# Mutating an antibody Fv against a protein adenylyltransferase

The starting design is an antibody Fv that sits across a helical face of a protein adenylyltransferase and reaches onto the neighbouring strand and loops. All structures and outcomes here come from computational predictions of the interface, not from measurements.

Target: MTNLLESQREAIAKACSQHGVRRLDVFGSALRDDFHPEESDVDLLVEFALMDGYARVDAYFGLLEDLRDILGRKVDLVIAGAVKNRYIVRDIEKTKQILYAA

Starting design: VH: QVQLQQSGPRLVRPSQTLSLTCAISGDSVDANYSIWSWIRQSPSRGLEWLGRTVYILIWSDDYAVSVKSRITVNPDTSRNQFTLQLNSVTPEDTALYYCARVYFLGSEIILYFDYWGQGTLVTVSS VL: QSALTQPASVSGSPGQSITISCTGTSSDVGNGNGVSWYQQHPDKAPKVLLYEVSRRASGVSSRFSGSKSGNTASLTISGLQAEDQADYHCSSRVGRLRWVFGGGTKLTVL

Numbering is sequential along each chain rather than by an antibody scheme. Binder residues are marked VH or VL, and unmarked residues are the target's.

VH F104 and VL L97 share a hydrophobic patch formed by V57, Y60 and F61, while VL R96 pairs with the acids beside it. CDR-H1 and CDR-H2 cover the region around I79, and CDR-H3 extends to K74. Each design is built on the best design so far, and its mutations carry forward only if the prediction improves.

## VH S to K at position 60, VL R to K at position 96

VH S60 lies against G53 and hydrogen-bonds to its backbone. VL R96 rests on D58 and F61, forming salt bridges with D58 and E65. Were the binder to take on both lysines, the predicted result would be a loss of binding.

No reliable pose emerges. Lysine keeps arginine's charge but may bridge the acids less well, and it may be too long to replace the serine.

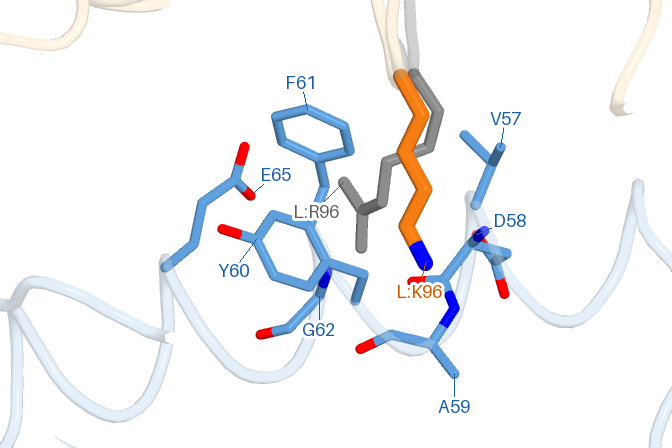
VL R to K at position 96, overlaid on the earlier pose near D58, F61 and E65, with the old side chain gray, the new one orange and target residues blue. Dashes in these pictures mark polar contacts in a single prediction; the description keeps to bonds found in a majority of the models.

## VH F to Y at position 104, VH E to Y at position 108

VH F104 nestles against Y60 and F61, and VH E108 forms a salt bridge with K74. The pair of tyrosines is likely a setback.

The binding geometry is uncertain. Burying a hydroxyl in the aromatic patch could be costly, as could giving up the charge pair.

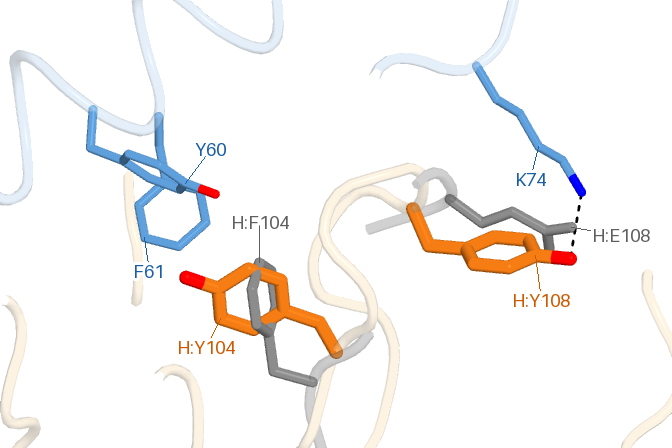
VH F to Y at position 104 and E to Y at position 108, with Y60, F61 and K74.

## VH N to T at position 32, VH I to F at position 58

VH N32 hydrogen-bonds to the backbone of A82, while VH I58 fits against D52, G53 and R56. This variant's modelled interaction loses strength against the best design so far.

Its contacts cannot be assigned with confidence. Threonine may fall short of the backbone, or phenylalanine may crowd the start of the helix.

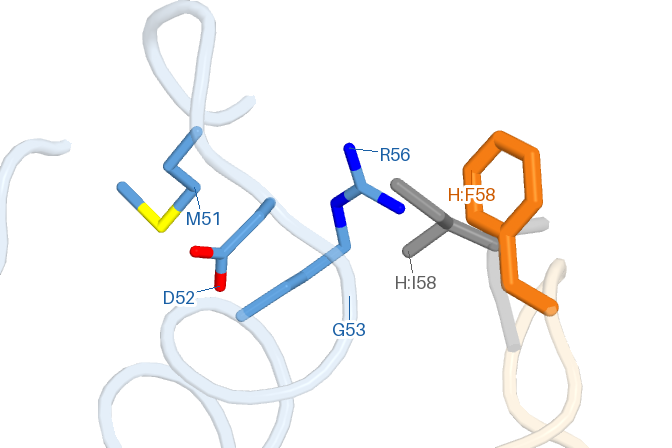
VH I to F at position 58, with D52, G53 and R56.

## VH I to D at position 109, VL R to I at position 96

VH I109 leans on L64 and R68, and VL R96 bridges D58 and E65. The mutated Fv is expected to associate less readily.

There is no dependable pose to inspect. Plausibly, a charge beside L64 and a hydrocarbon beside the acids are both poor matches.

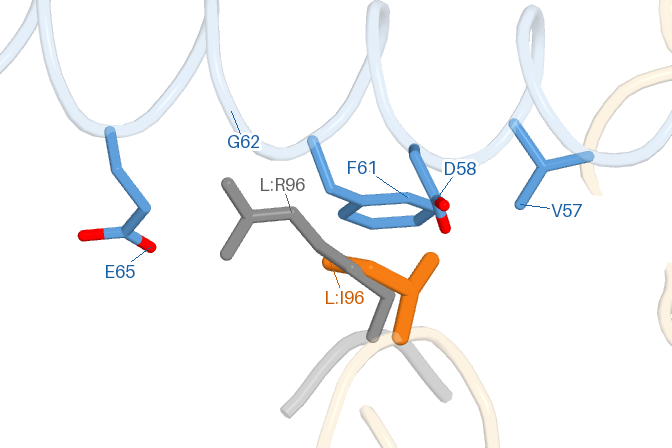
VL R to I at position 96, with D58, F61 and E65.

## VH L to G at position 57, VH E to R at position 108

VH L57 covers I79, G81 and A82, while VH E108 pairs with K74. Scoring these mutations suggests essentially unchanged predicted binding, so neither is kept.

The glycine only grazes R56 and I79, the arginine finds no steady partner, and VH I56 picks up V57. Either the lost contacts matter little or the changes offset each other.

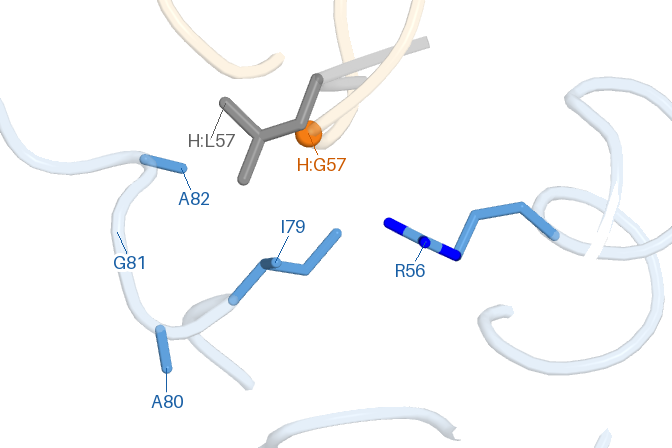
VH L to G at position 57, with R56, I79 and A82.

## VH I to Y at position 56, VL L to F at position 97

VH I56 touches I79 and hydrogen-bonds through its backbone to R56. VL L97 sits on V57 and F61. After these mutations, the binder is predicted to hold the target more loosely.

The Fv cannot be placed reliably. One or both rings may be too bulky for spaces that suit aliphatic side chains.

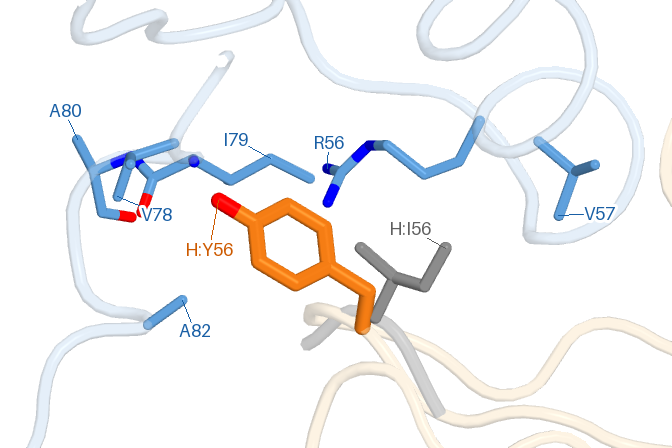
VH I to Y at position 56, overlaid on the earlier pose near R56, V57 and I79.

## VH Y to K at position 33, VH S to Y at position 60

VH Y33 contacts Y60 and hydrogen-bonds to the backbone of I79, while VH S60 bonds to that of G53. Were the binder to adopt both mutations, the expected result would be weaker binding.

The pose is again unresolved. Lysine may be a poor neighbour for the target's ring, and tyrosine may not fit beside G53.

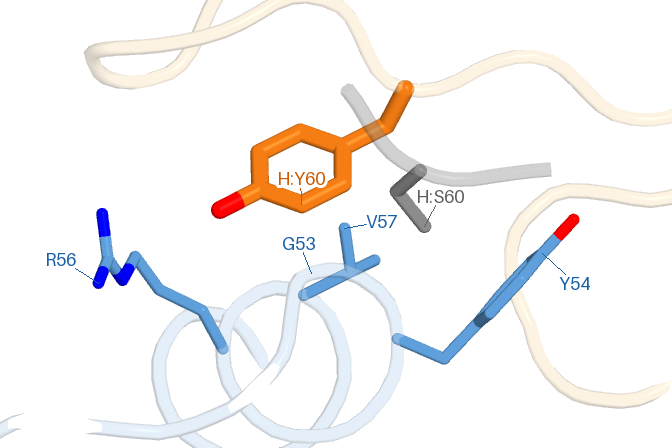
VH S to Y at position 60, with G53, Y54 and V57.

## VH G to P at position 106, VH I to L at position 109

VH G106 only brushes L64, V75 and D76, while VH I109 contacts L64 and R68. This pair is likely a large improvement, and both mutations carry forward.

VH L109 now lies against F61 and R68, and VH P106 lightly touches Y60, L64 and V75. Leucine's branching may suit the aromatic patch better, and replacing glycine may steady the loop, but their contributions cannot be separated.

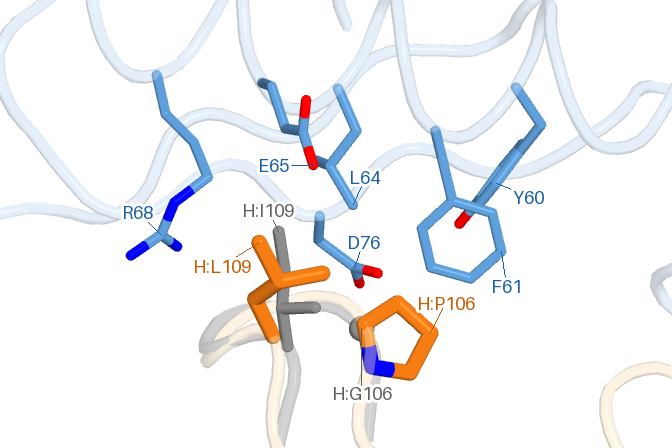
VH G to P at position 106 and I to L at position 109, with F61, L64 and R68.

## VH N to D at position 32, VH S to D at position 60

VH N32 and VH S60 touch A82 and G53 respectively, each hydrogen-bonding to the target's backbone. With the aspartates, the computed interaction loses strength against the best design so far.

VH D32 still touches A82 but loses the bond, perhaps because a carboxylate has no hydrogen to donate. VH D60 shifts to V57 and bonds to the backbone of Y54, while VH I58 leaves D52.

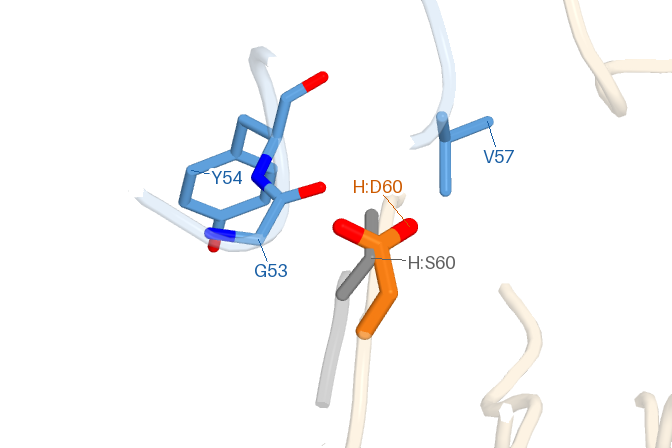
VH S to D at position 60, with G53, Y54 and V57.

## VH Y to F at position 33, VL N to K at position 33

VH Y33 meets Y60 and bonds to the backbone of I79, whereas VL N33 hardly reaches E65. This variant is predicted to associate more readily, and both mutations are kept.

VH F33 gives up the hydrogen bond but packs against Y60 and I79, and VH I56 loses touch with I79. VL K33 forms a salt bridge with E65. The gain could come from that charge pair, a better nonpolar fit, or both.

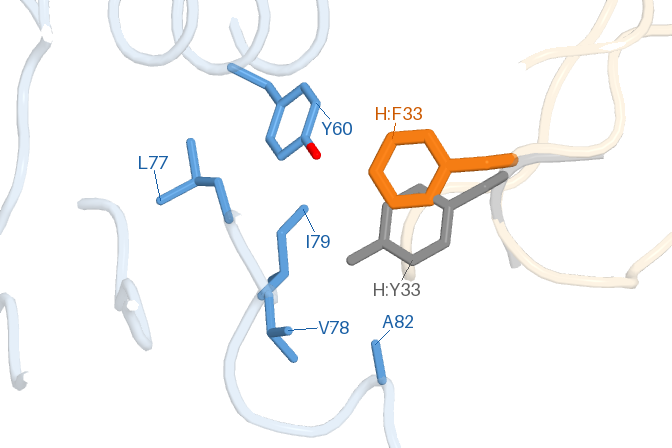
VH Y to F at position 33, with Y60 and I79.

## VH L to T at position 57, VL L to N at position 97

VH L57 covers I79, G81 and A82, and VL L97 covers V57 and F61. Scoring the polar replacements suggests far poorer predicted binding.

VH T57 keeps I79 and A82 and hydrogen-bonds to R56, but VH I56 loses its hold on R56 and VH I58 leaves D52. VL N97 retains only F61. New packing by VH S60, VH L109 and VH L111 does not compensate. Since an earlier design tolerates losing VH L57, the suspects are the polar VL N97 on a hydrophobic patch and the rearrangement around R56.

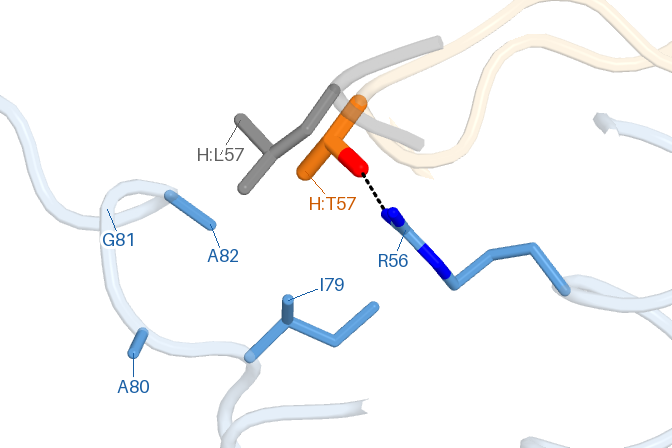
VH L to T at position 57, with R56, I79 and A82.

## VH I to W at position 56, VH S to Q at position 60

VH I56 now rests on R56 and V57, keeping its backbone bond to R56, and VH S60 still bonds to G53. After these mutations, the binder is expected to hold on far more loosely.

No trustworthy pose results. Both side chains grow, so crowding against the helix is a reasonable guess.

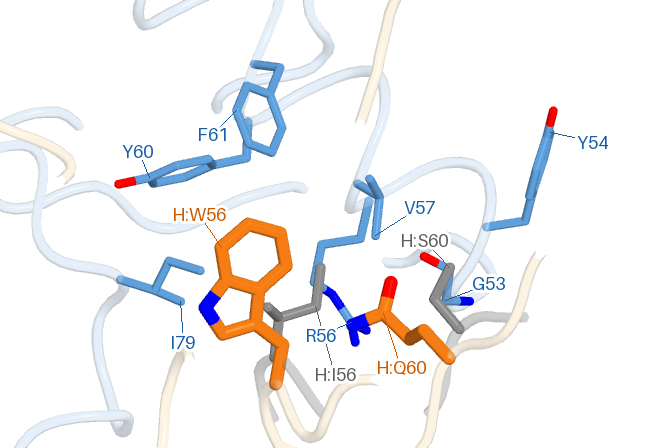
VH I to W at position 56 and S to Q at position 60, with G53, R56 and V57.

## VH P to V at position 106, VH S to T at position 107

VH P106 skims Y60, L64, R68 and V75, and the backbone of VH S107 hydrogen-bonds to R68. Were the binder to take on both mutations, the predicted result would be improved binding, so both carry forward.

VH V106 settles on L64, VH T107 keeps the bond and adds contact with D76, and VH L111 reaches F61. These beta-branched residues may fill more space while still restraining the loop.

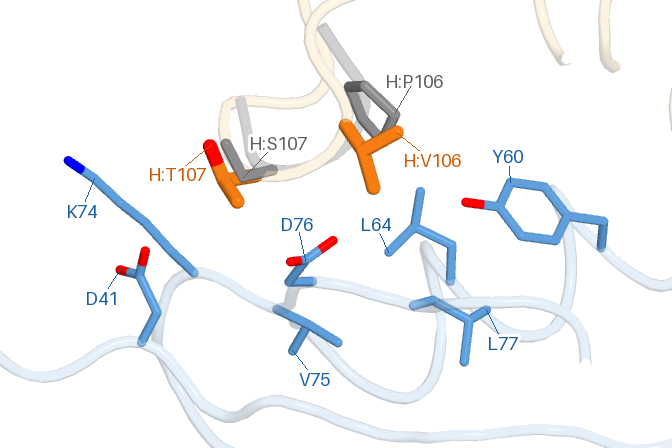
VH P to V at position 106 and S to T at position 107, with L64 and D76.

## VH I to L at position 56, VH T to S at position 107

VH I56 contacts R56 and V57, and VH T107 contacts D76. Their backbones bond to R56 and R68 respectively. This pair is likely a wash, and neither mutation is kept.

VH L56 reproduces the isoleucine's contacts. VH S107 keeps its bond but leaves D76, while VH V106 slips off L64 and VH L111 off F61. The contacts do not explain why those losses cost so little.

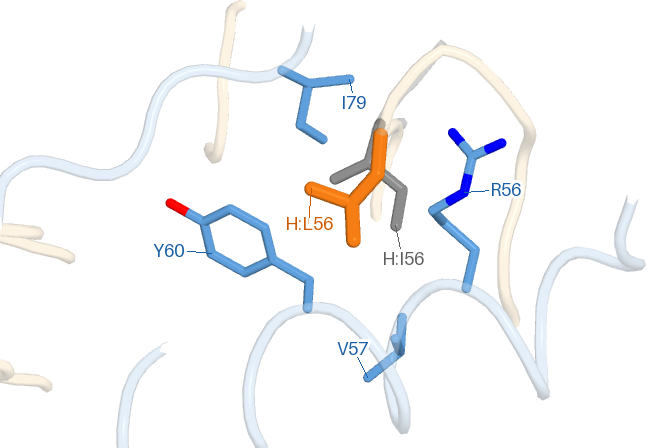
VH I to L at position 56, with R56 and V57.

## VH N to D at position 32, VH F to Y at position 33

VH N32 bonds to the backbone of A82, and VH F33 lies against Y60 and I79. This variant's modelled interaction loses much strength against the best design so far.

VH Y33 regains its bond to I79 and also touches A82, but VH D32 loses its bond to A82. VH I56 trades V57 for I79, and VH L111 leaves F61. Both designs containing VH D32 fare worse, which casts suspicion on it, though it is never tested alone.

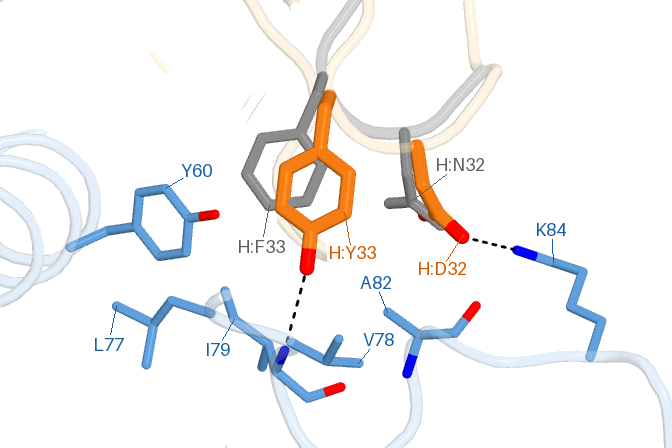
VH N to D at position 32 and F to Y at position 33, with Y60, I79 and A82.

## What this target wants from a binder

The best design overall carries VH F33, VH V106, VH T107, VH L109 and VL K33. It has a confidently modelled interface and is predicted to bind far better than the start.

Final design: VH: QVQLQQSGPRLVRPSQTLSLTCAISGDSVDANFSIWSWIRQSPSRGLEWLGRTVYILIWSDDYAVSVKSRITVNPDTSRNQFTLQLNSVTPEDTALYYCARVYFLVTELILYFDYWGQGTLVTVSS VL: QSALTQPASVSGSPGQSITISCTGTSSDVGNGKGVSWYQQHPDKAPKVLLYEVSRRASGVSSRFSGSKSGNTASLTISGLQAEDQADYHCSSRVGRLRWVFGGGTKLTVL

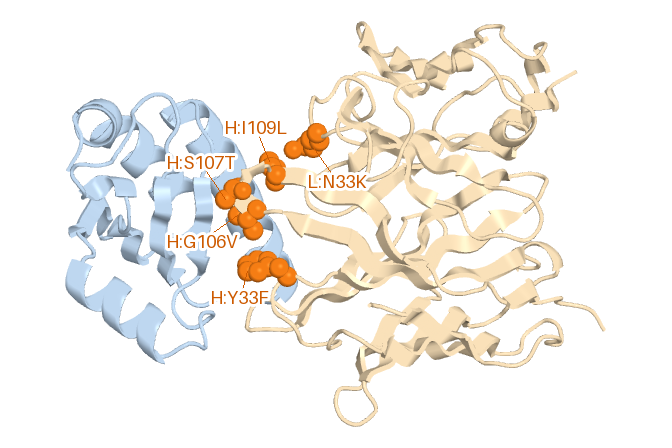
The final complex, with the target pale blue, the binder pale orange and side chains that differ from the start as orange spheres.

The predictions favor nonpolar cover over V57, Y60, F61, L64 and I79: phenylalanine at VH 33 and 104, valine at VH 106, and leucine at VH 109, VH 111 and VL 97. Beside that patch they favor positive charge, with VL K33, VL R93 and VL R96 around E65, and VL R96 also reaching D58. Along the edges they favor isoleucine or leucine at VH 56, isoleucine at VH 58, and the small, neutral hydrogen bonders VH N32 and VH S60. The salt bridge to K74 looks more negotiable.

Because the mutations come in pairs, each single-position preference is an inference. With that caveat, the predictions argue against extra bulk at VH 56, 58 and 60, acids at VH 32, 60 and 109, polar groups on the hydrophobic patch, and replacing VL R96.